Target, a TetR/AcrR family transcriptional regulator C-terminal domain-containing protein from Burkholderia gladioli: MLRLGRAAREQLPFIRRQRRLDIARARGNRMLERIGQQVRALEVPERALWSTVQALLSYILGVSAQNAANARIAQELDVERASFLDEIAVAWSELDPETFPFTRSLANQIRTHDDREGFLAGIDLILAGIETKRAR

Starting binder, a 68-residue minibinder: MSPRERLREFLESFYEKLEEFYVRYPNFQGAVDRIAEKFATEGPDAMGEILVEELGEDAEEVLDFLFD

Backbone model:
């Protein structure tokens, strides 16, 4: 059996990486197509399709990463997420009401915040915005 | 099922897959900002490129999990 030449052996890691990139591109394009077709089915104007898909994906990627980071911090500190949120709620409830009336008013809400419910609430806001844009 | 309900269900499913992904790859945290920035300029190809760069031989399994 012929062995690979030096130049071919030096290209093998590059060839394997290119194959993985080709697969990754095909998968990413399929995801974009699936989301895009569903956004189009909501009758979003053609000129707004990219910005709408971008907003949805950027939101999901950002919130999922943020929620994962929060979970990891709680695990690293050996505390429950709810205990961490309770500490924030206490700090906010002690803010000067004349300087920070809004933040102080949220203390009870942050105490009961659930990351997944927060994600879905944001999705619902985006979908409501899509409907408003469609009507125009 | 309405188009809105189909999209909402798809996005919720994708979020759940991302939650599981971060449990399996807790050190992927540093790539998230790169994915978001590059997706805004280059589209979904950038996400796959960063996954291949960060996951190496695991990339095909993760790509199948996330995007199938």
């Amino acid at each position: 059996m012929l062995r690979l030449g030096r130049a071919a052996r030096e290209q093998l890691p590059f060839i394997r990486r290119q194959r993985r990139l080709d697969i990754a591109r095909a998968r990413g394009n399929r995801m974009l197509e699936r989301i895009g077709q569903q956004v189009r089915a909501l009758e979003v104007p053609e000129r707004a399709l990219w910005s709408t898909v971008q907003a949805l994906l950027s939101y999901i990627l950002g919130v999922s990463a943020q929620n994962a980071a929060n979970a990891r911090i709680a695990q690293e500190l050996d505390v429950e997420r709810a205990s961490f949120l309770d500490e924030i709620a206490v700090a906010w409830s002690e803010l000067d009401p004349e300087t920070f009336p809004f933040t102080r008013s949220l203390a009870n809400q942050i105490r009961t915040h659930d990351d997944r419910e927060g994600f879905l609430a944001g999705i619902d806001l985006i979908l409501a915005g899509i409907e408003t844009k469609r009507a125009r | 099922m309405s188009p809105r309900e189909r999209l909402r269900e798809f996005l919720e499913s994708f979020y759940e897959k991302l939650e599981e992904f971060y449990v399996r790859y807790p050190n992927f945290q540093g790539a998230v900002d790169r994915i978001a920035e590059k997706f805004a300029t280059e589209g979904p190809d950038a996400m796959g490129e960063i996954l291949v760069e960060e996951l190496g031989e695991d990339a095909e399994e993760v790509l199948d999990f996330l995007f199938d």

The site was helical. Binder helix 1 lay across a mostly nonpolar target surface including M31, I35, I60, L61, F119 and I123, with salt bridges to R116, D124 and E131 alongside. Helix 2 reached target W50, Q54 and L57, while helices 3 and 4 met the arginine-rich stretch from R19 to R34. All structures and effects on binding described here came from a prediction model, and none was measured at the bench. Each variant was compared with the baseline, the best design up to that point.

Variant 1 was L7->H/E12->D/L63->E. L7 had packed on target Q38 and L127, with a backbone hydrogen bond to Q38. E12 had paired with target R116 and touched L120, and L63 had rested on A24 and R27. Computed binding went down sharply. The model could not place the binder reliably, so no new contacts could be read. Making both leucines polar may have cost packing at separate parts of the interface.

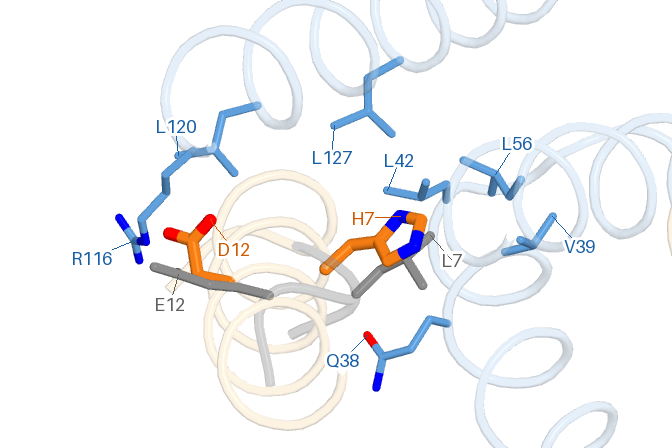
L7->H/E12->D near target Q38, R116, L120 and L127, with old side chains in gray, new ones in orange and target residues in blue. Dashes in these pictures mark polar contacts in a single prediction; the description keeps to bonds found in a majority of the models.

Variant 2, R8->E/Y22->H/F39->L, changed an arginine bridged to target D124, a tyrosine lying on S64, A65 and A68, and a phenylalanine against W50, Q54 and L57. The combination was predicted to diminish binding. H22 kept the tyrosine's partners, but L39 reached only L57, and E8 put a negative charge beside D124. Repulsion and thinner packing were both plausible causes.

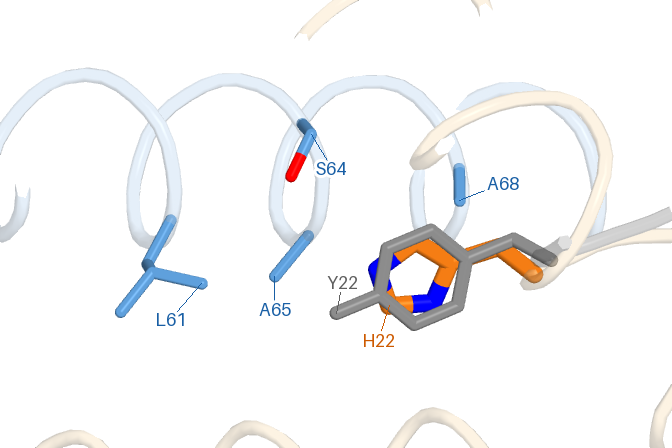
Y22->H beside target L61, S64, A65 and A68.

Variant 3 carried L66->Y alone, at a helix 4 leucine that grazed target M31. Computed binding went down. Y66 packed on M31, but binder F10 lost its contact with that methionine and other contacts shifted. The larger ring may have competed for a surface already in use.

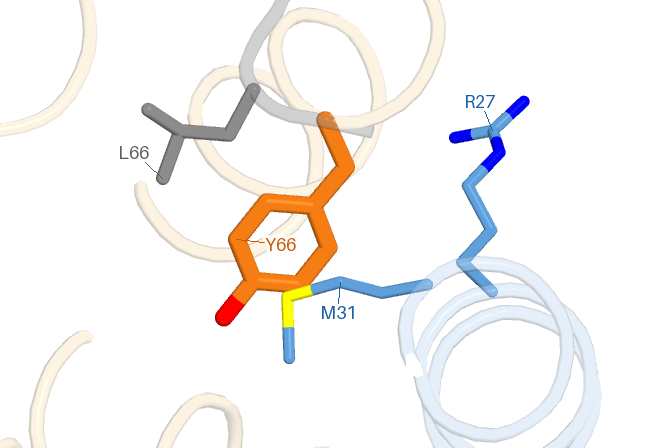
L66->Y with target R27 and M31.

In variant 4, L18->V/A40->N/D64->E, the old leucine had packed on target L61 and S64, the alanine had brushed W50 and Q54, and the aspartate had formed a salt bridge with R27. Predicted binding fell. V18 retained only S64, N40 made little contact, and E64 lost the bridge despite keeping the charge. The cost could not be assigned to any one mutation.

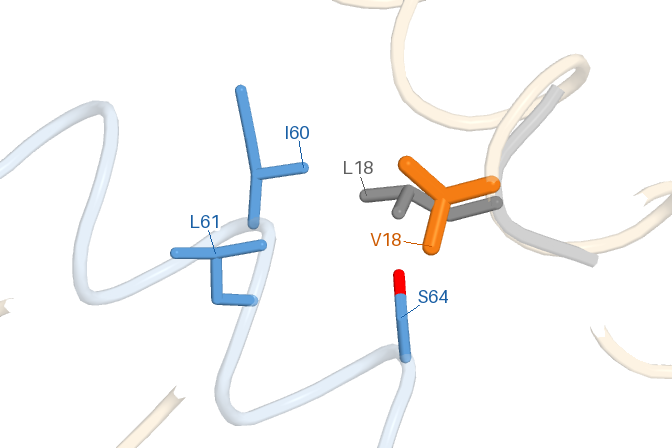
L18->V near target I60, L61 and S64.

Variant 5 was L18->I/E60->Q/D68->Q. Besides the leucine on target L61 and S64, it replaced E60, which paired with R19 and touched I23, and D68, which paired with R27 and made a backbone hydrogen bond to R34. Computed binding held about level, and the starting design remained the baseline. I18 touched only S64, Q60 packed on R20, and Q68 made a backbone hydrogen bond to R30. The lost salt bridges seemed dispensable here, and losing the L61 contact did not necessarily carry a penalty.

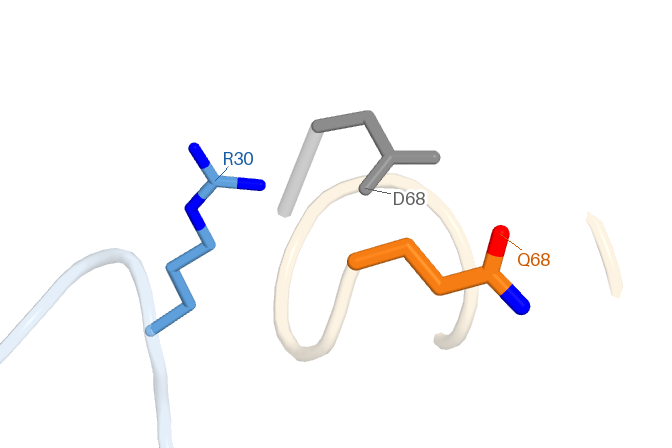
D68->Q near target R30, with the old binder laid onto the new pose.

Variant 6 combined E16->Q/E19->F/P44->F. E16 had bridged to target R116, E19 had no stable partner, and P44 had sat on G28 and L32. These mutations were predicted to boost binding, and the variant became the baseline. F19 lay on target N67, A68 and A71, F44 extended the proline's contacts to M31 and L57, and Q16 gave up the salt bridge. Small residues such as glycine and alanine leave room for a ring to lie close to a helix, so added nonpolar burial was a likely reason, though no mutation was tested separately.

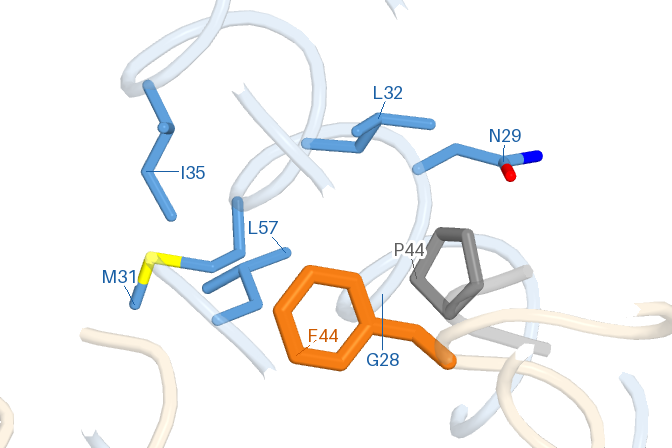
P44->F among target G28, M31, L32 and L57.

Variant 7, K17->R, altered a helix 1 lysine with no lasting target contact. Predicted binding hardly moved, and the mutation was not kept. The new arginine only skimmed target M31, consistent with a conservative swap at the margin of the interface.

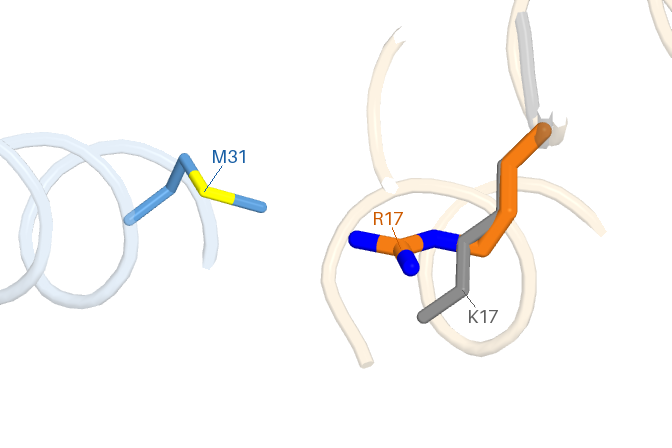
K17->R near target M31.

Variant 8 was D45->R/E49->Q/A59->K. D45 had lain against target R25, E49 against L21, and A59 lightly against R20. Computed binding went down steeply. R45 placed a positive charge near target R25, Q49 stayed on L21, and K59 found no partner. All three mutations made the binder more positive opposite an arginine-rich helix, which suggested electrostatic repulsion.

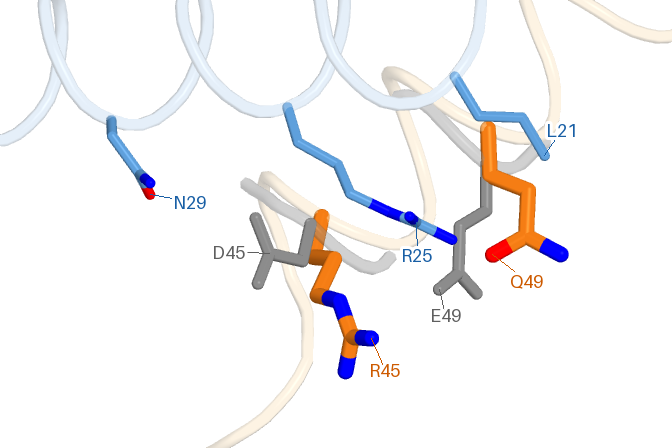
D45->R/E49->Q facing target L21, R25 and N29.

Variant 9 made the single mutation R8->K, where the arginine had bridged to target D124 and packed on L120 and L127. Computed binding was essentially unchanged, so R8 stayed. Lysine preserved the bridge and the L120 contact, suggesting that either long, positive side chain could serve.

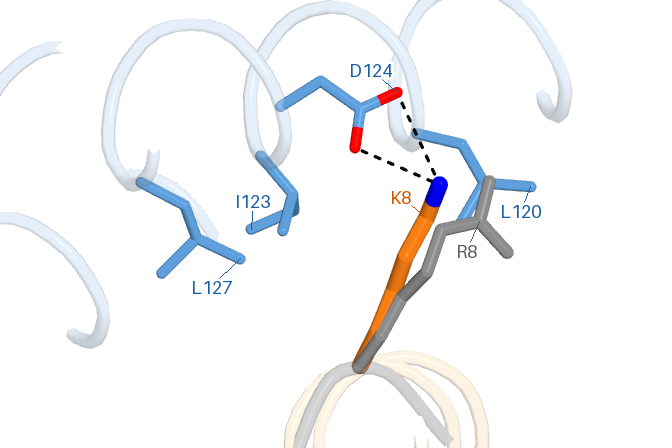
R8->K with target L120, I123, D124 and L127.

In variant 10, Q16->E/D45->W/V52->L, the glutamine had only grazed target R116, the aspartate had touched R25, and the valine had packed on R20 and L21. The set was predicted to diminish binding. E16 regained its salt bridge, W45 lay on target R25 and N29, and L52 kept the valine's partners. Binder E60 left I23 and paired with R20. These contacts offered no clear explanation.

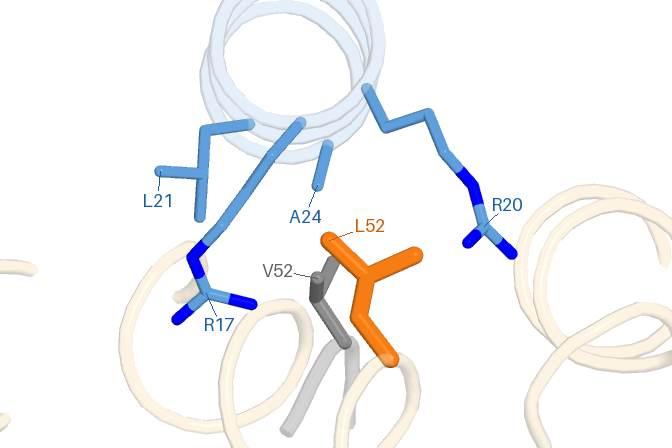
V52->L beside target R17, R20, L21 and A24.

Variant 11, R6->E/Q16->E/V52->L, repeated two of those mutations and changed an arginine in slight contact with target Q38. Computed binding went down again. E6 remained marginal, the E16 bridge returned, and binder E60 again left target I23. Suspicion fell on the shared pair: the longer L52 may have nudged neighboring contacts, and restoring the bridge to R116 was not enough for a net gain.

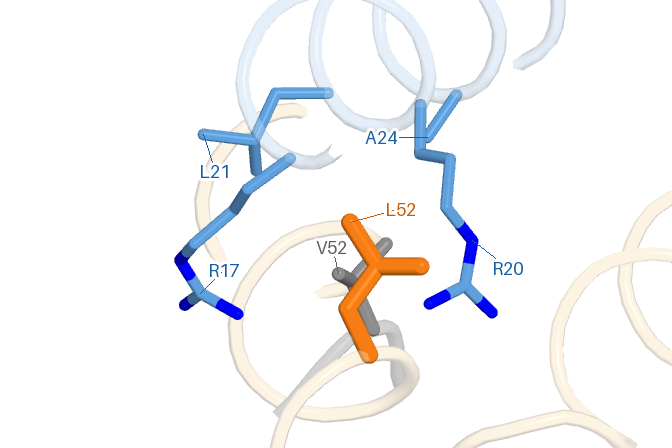
V52->L with target R20 and L21, flanked by R17 and A24.

Variant 12 was Y15->L/G56->S/F67->W. Y15 had packed on target V63, S64 and F119 and hydrogen-bonded to N67. G56 had made a backbone hydrogen bond to R20, and F67 had covered R27 and M31, with a backbone bond to R34. Predicted binding dropped heavily. L15 kept the packing and added I60 but could not bond to N67. S56 retained its bond, while W67 lost the one to R34. The missing tyrosine hydroxyl was one candidate cause, and strain from replacing a loop glycine was another.

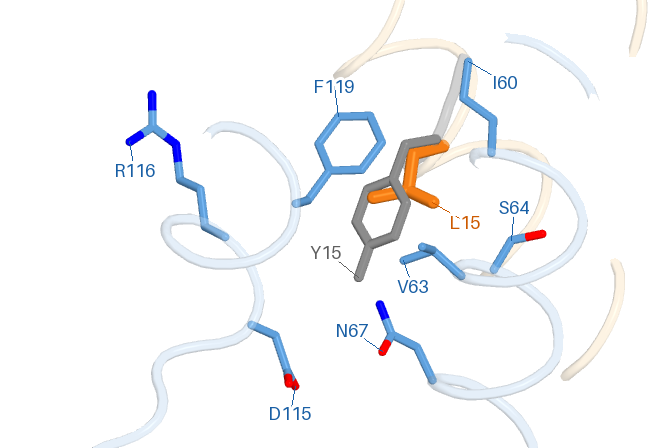
Y15->L among target I60, V63, S64, N67 and F119.

Variant 13, L11->F/L18->T/F44->Y, changed three nonpolar contacts: L11 on target L56, I60 and I123, L18 on L61, and F44 on G28, M31, L32 and L57. It was predicted to diminish binding greatly, and no trustworthy placement emerged. A ring at position 11 may have been too bulky, while the new hydroxyls at 18 and 44 may have been buried without partners.

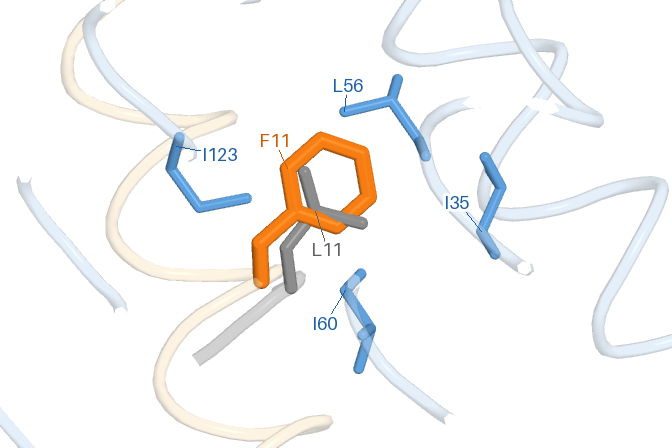
L11->F near target I35, L56, I60 and I123.

Variant 14 carried K38->R, at a helix 2 position with no consistent target contact. Computed binding went up, and this became the baseline. The arginine had no stable partner on the target either, so the contacts did not explain the gain.

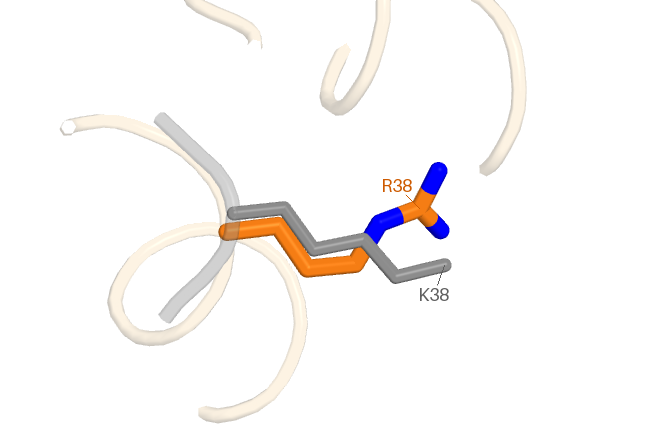
K38->R, with no target residue close enough to be drawn.

Variant 15 was A40->W/E57->K/E60->D. A40 had brushed target W50 and Q54, E57 had brushed R20, and E60 had packed on I23. A large fall in computed binding followed. W40 packed on Q54, K57 remained near R20, D60 lost I23, and binder L18 came away from target S64. The charge reversal beside an arginine and the bulk of the tryptophan were both possible causes.

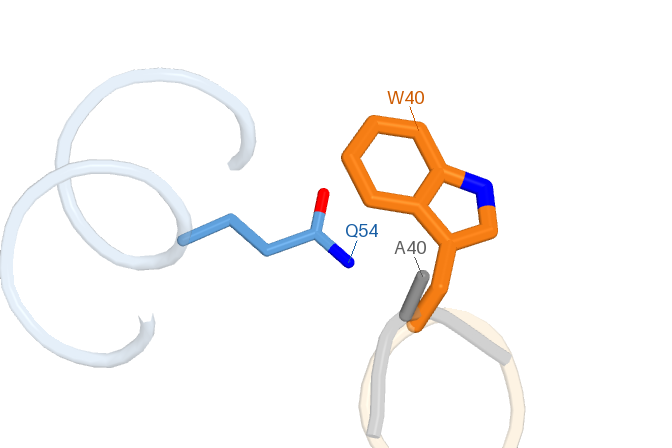
A40->W beside target Q54.

Variant 16 combined Q29->D/D45->W/F65->L. Q29 had lightly touched target A65, A69 and R72, D45 had lightly touched R25 and N29, and F65 had no regular partner. The trio was predicted to boost binding and was adopted as the baseline. W45 packed on target L32 and W50, and binder D33 gained a salt bridge to R72, although F39 lost its packing on L57 and L61. Neither D29 nor L65 held a target contact. The same tryptophan had lain on polar R25 and N29 in variant 10, so any benefit probably depended on reaching this nonpolar patch and on the accompanying mutations.

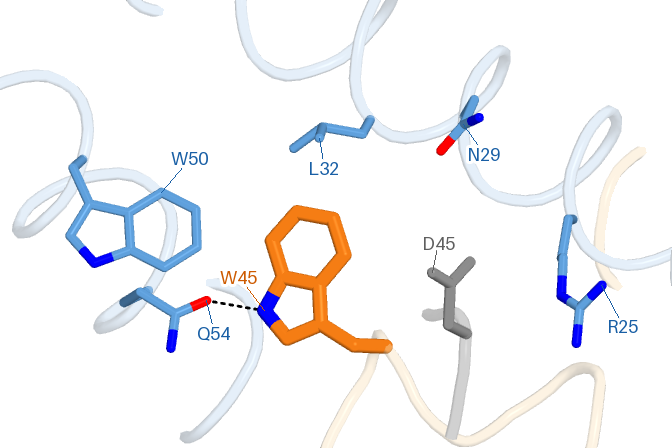
D45->W with target R25, N29, L32, W50 and Q54.

In variant 17, R8->I/F39->K/E49->I, the arginine had bridged to target D124 and packed on L120 and L127, the phenylalanine had grazed L61, and the glutamate had rested on L21. Computed binding went far down. I8 kept only L127, K39 had no partner, and I49 stayed on L21. Binder R4 picked up a bridge to D124, but the D33 bridge to target R72 disappeared. Losing the positive charge at position 8 fitted variants 2 and 9, although both declines also involved replacing F39, which may have supported the binder's own fold.

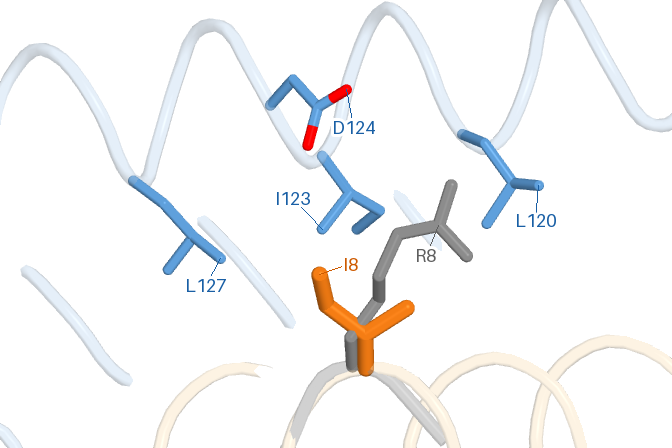
R8->I near target L120, I123, D124 and L127.

Variant 18, E57->A/E60->D/D64->G, replaced glutamates in light contact with target R20 and I23, along with the aspartate bridged to R27. Predicted binding stayed about the same, and the baseline was retained. G64 lost the bridge, but D60 made a backbone hydrogen bond to R27 and binder L63 packed on it, perhaps compensating. This made E60->D a less likely sole cause of the fall in variant 15.

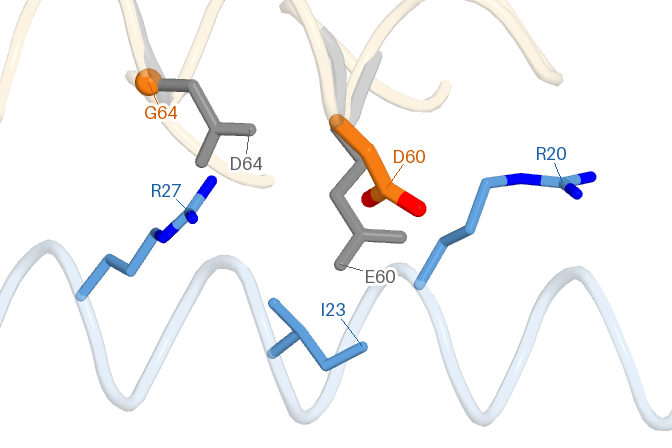
E60->D/D64->G facing target R20, I23 and R27.

Variant 19 was Q16->M, at the glutamine that skimmed target R116. Computed binding showed no clear change, and Q16 was kept. Methionine made similarly slight contact, so the position seemed to offer little surface to bury.

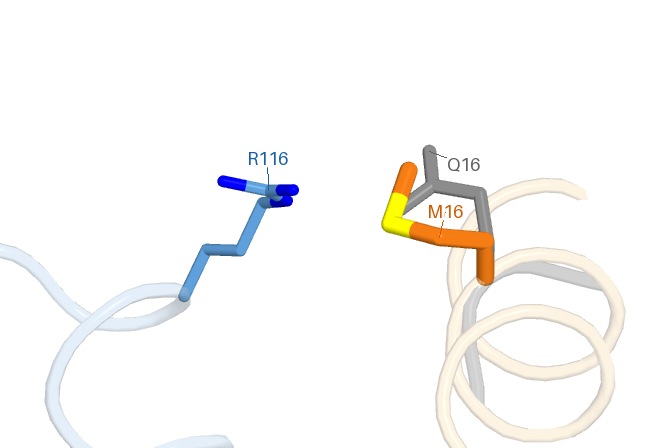
Q16->M near target R116.

The best design was variant 16, which carried E16->Q/E19->F/Q29->D/K38->R/P44->F/D45->W/F65->L relative to the start. Its predicted binding was far stronger than that of the starting binder, and its interface was modelled with confidence.

Final binder: MSPRERLREFLESFYQKLFEFYVRYPNFDGAVDRIAERFATEGFWAMGEILVEELGEDAEEVLDLLFD

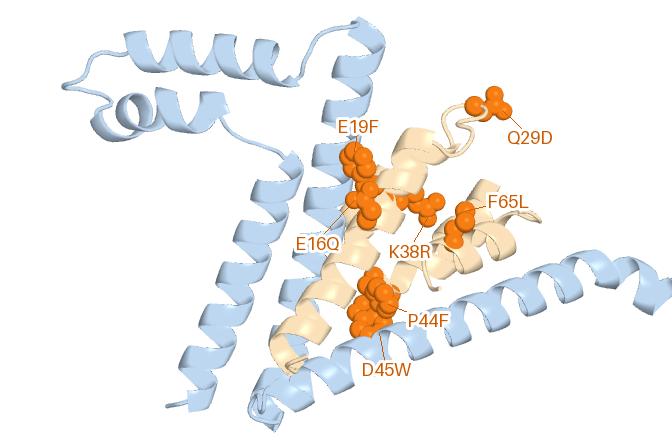
The whole final complex, with the target in pale blue, the binder in pale orange and side chains that differ from the start as orange spheres.

The predictions favored a nonpolar face on binder helix 1, with L7, F10, L11, F14 and L18 covering target M31, I35, V39, L56, I60, L61 and I123, and Y15 both packing and hydrogen-bonding to N67. They favored aromatic rings around that core: F19 and Y22 by target A68, F44 over G28, M31, L32 and L57, W45 on L32 and W50, and F67 on R27 and M31. At the edges, arginine or lysine at position 8 suited target D124, and binder R4, E12 and D33 paired with E131, R116 and R72. The salt bridges from positions 16, 60, 64 and 68 appeared expendable.

The predictions disfavored variants that put polar groups in the nonpolar core, a negative charge by target D124, or more positive charge opposite R20 and R25. Extra bulk at binder position 66 lowered computed binding by itself, and larger residues at 11, 40 and 52 appeared only in variants predicted to bind less well. Since most mutations came in groups, these preferences were better supported as patterns than as effects of single residues.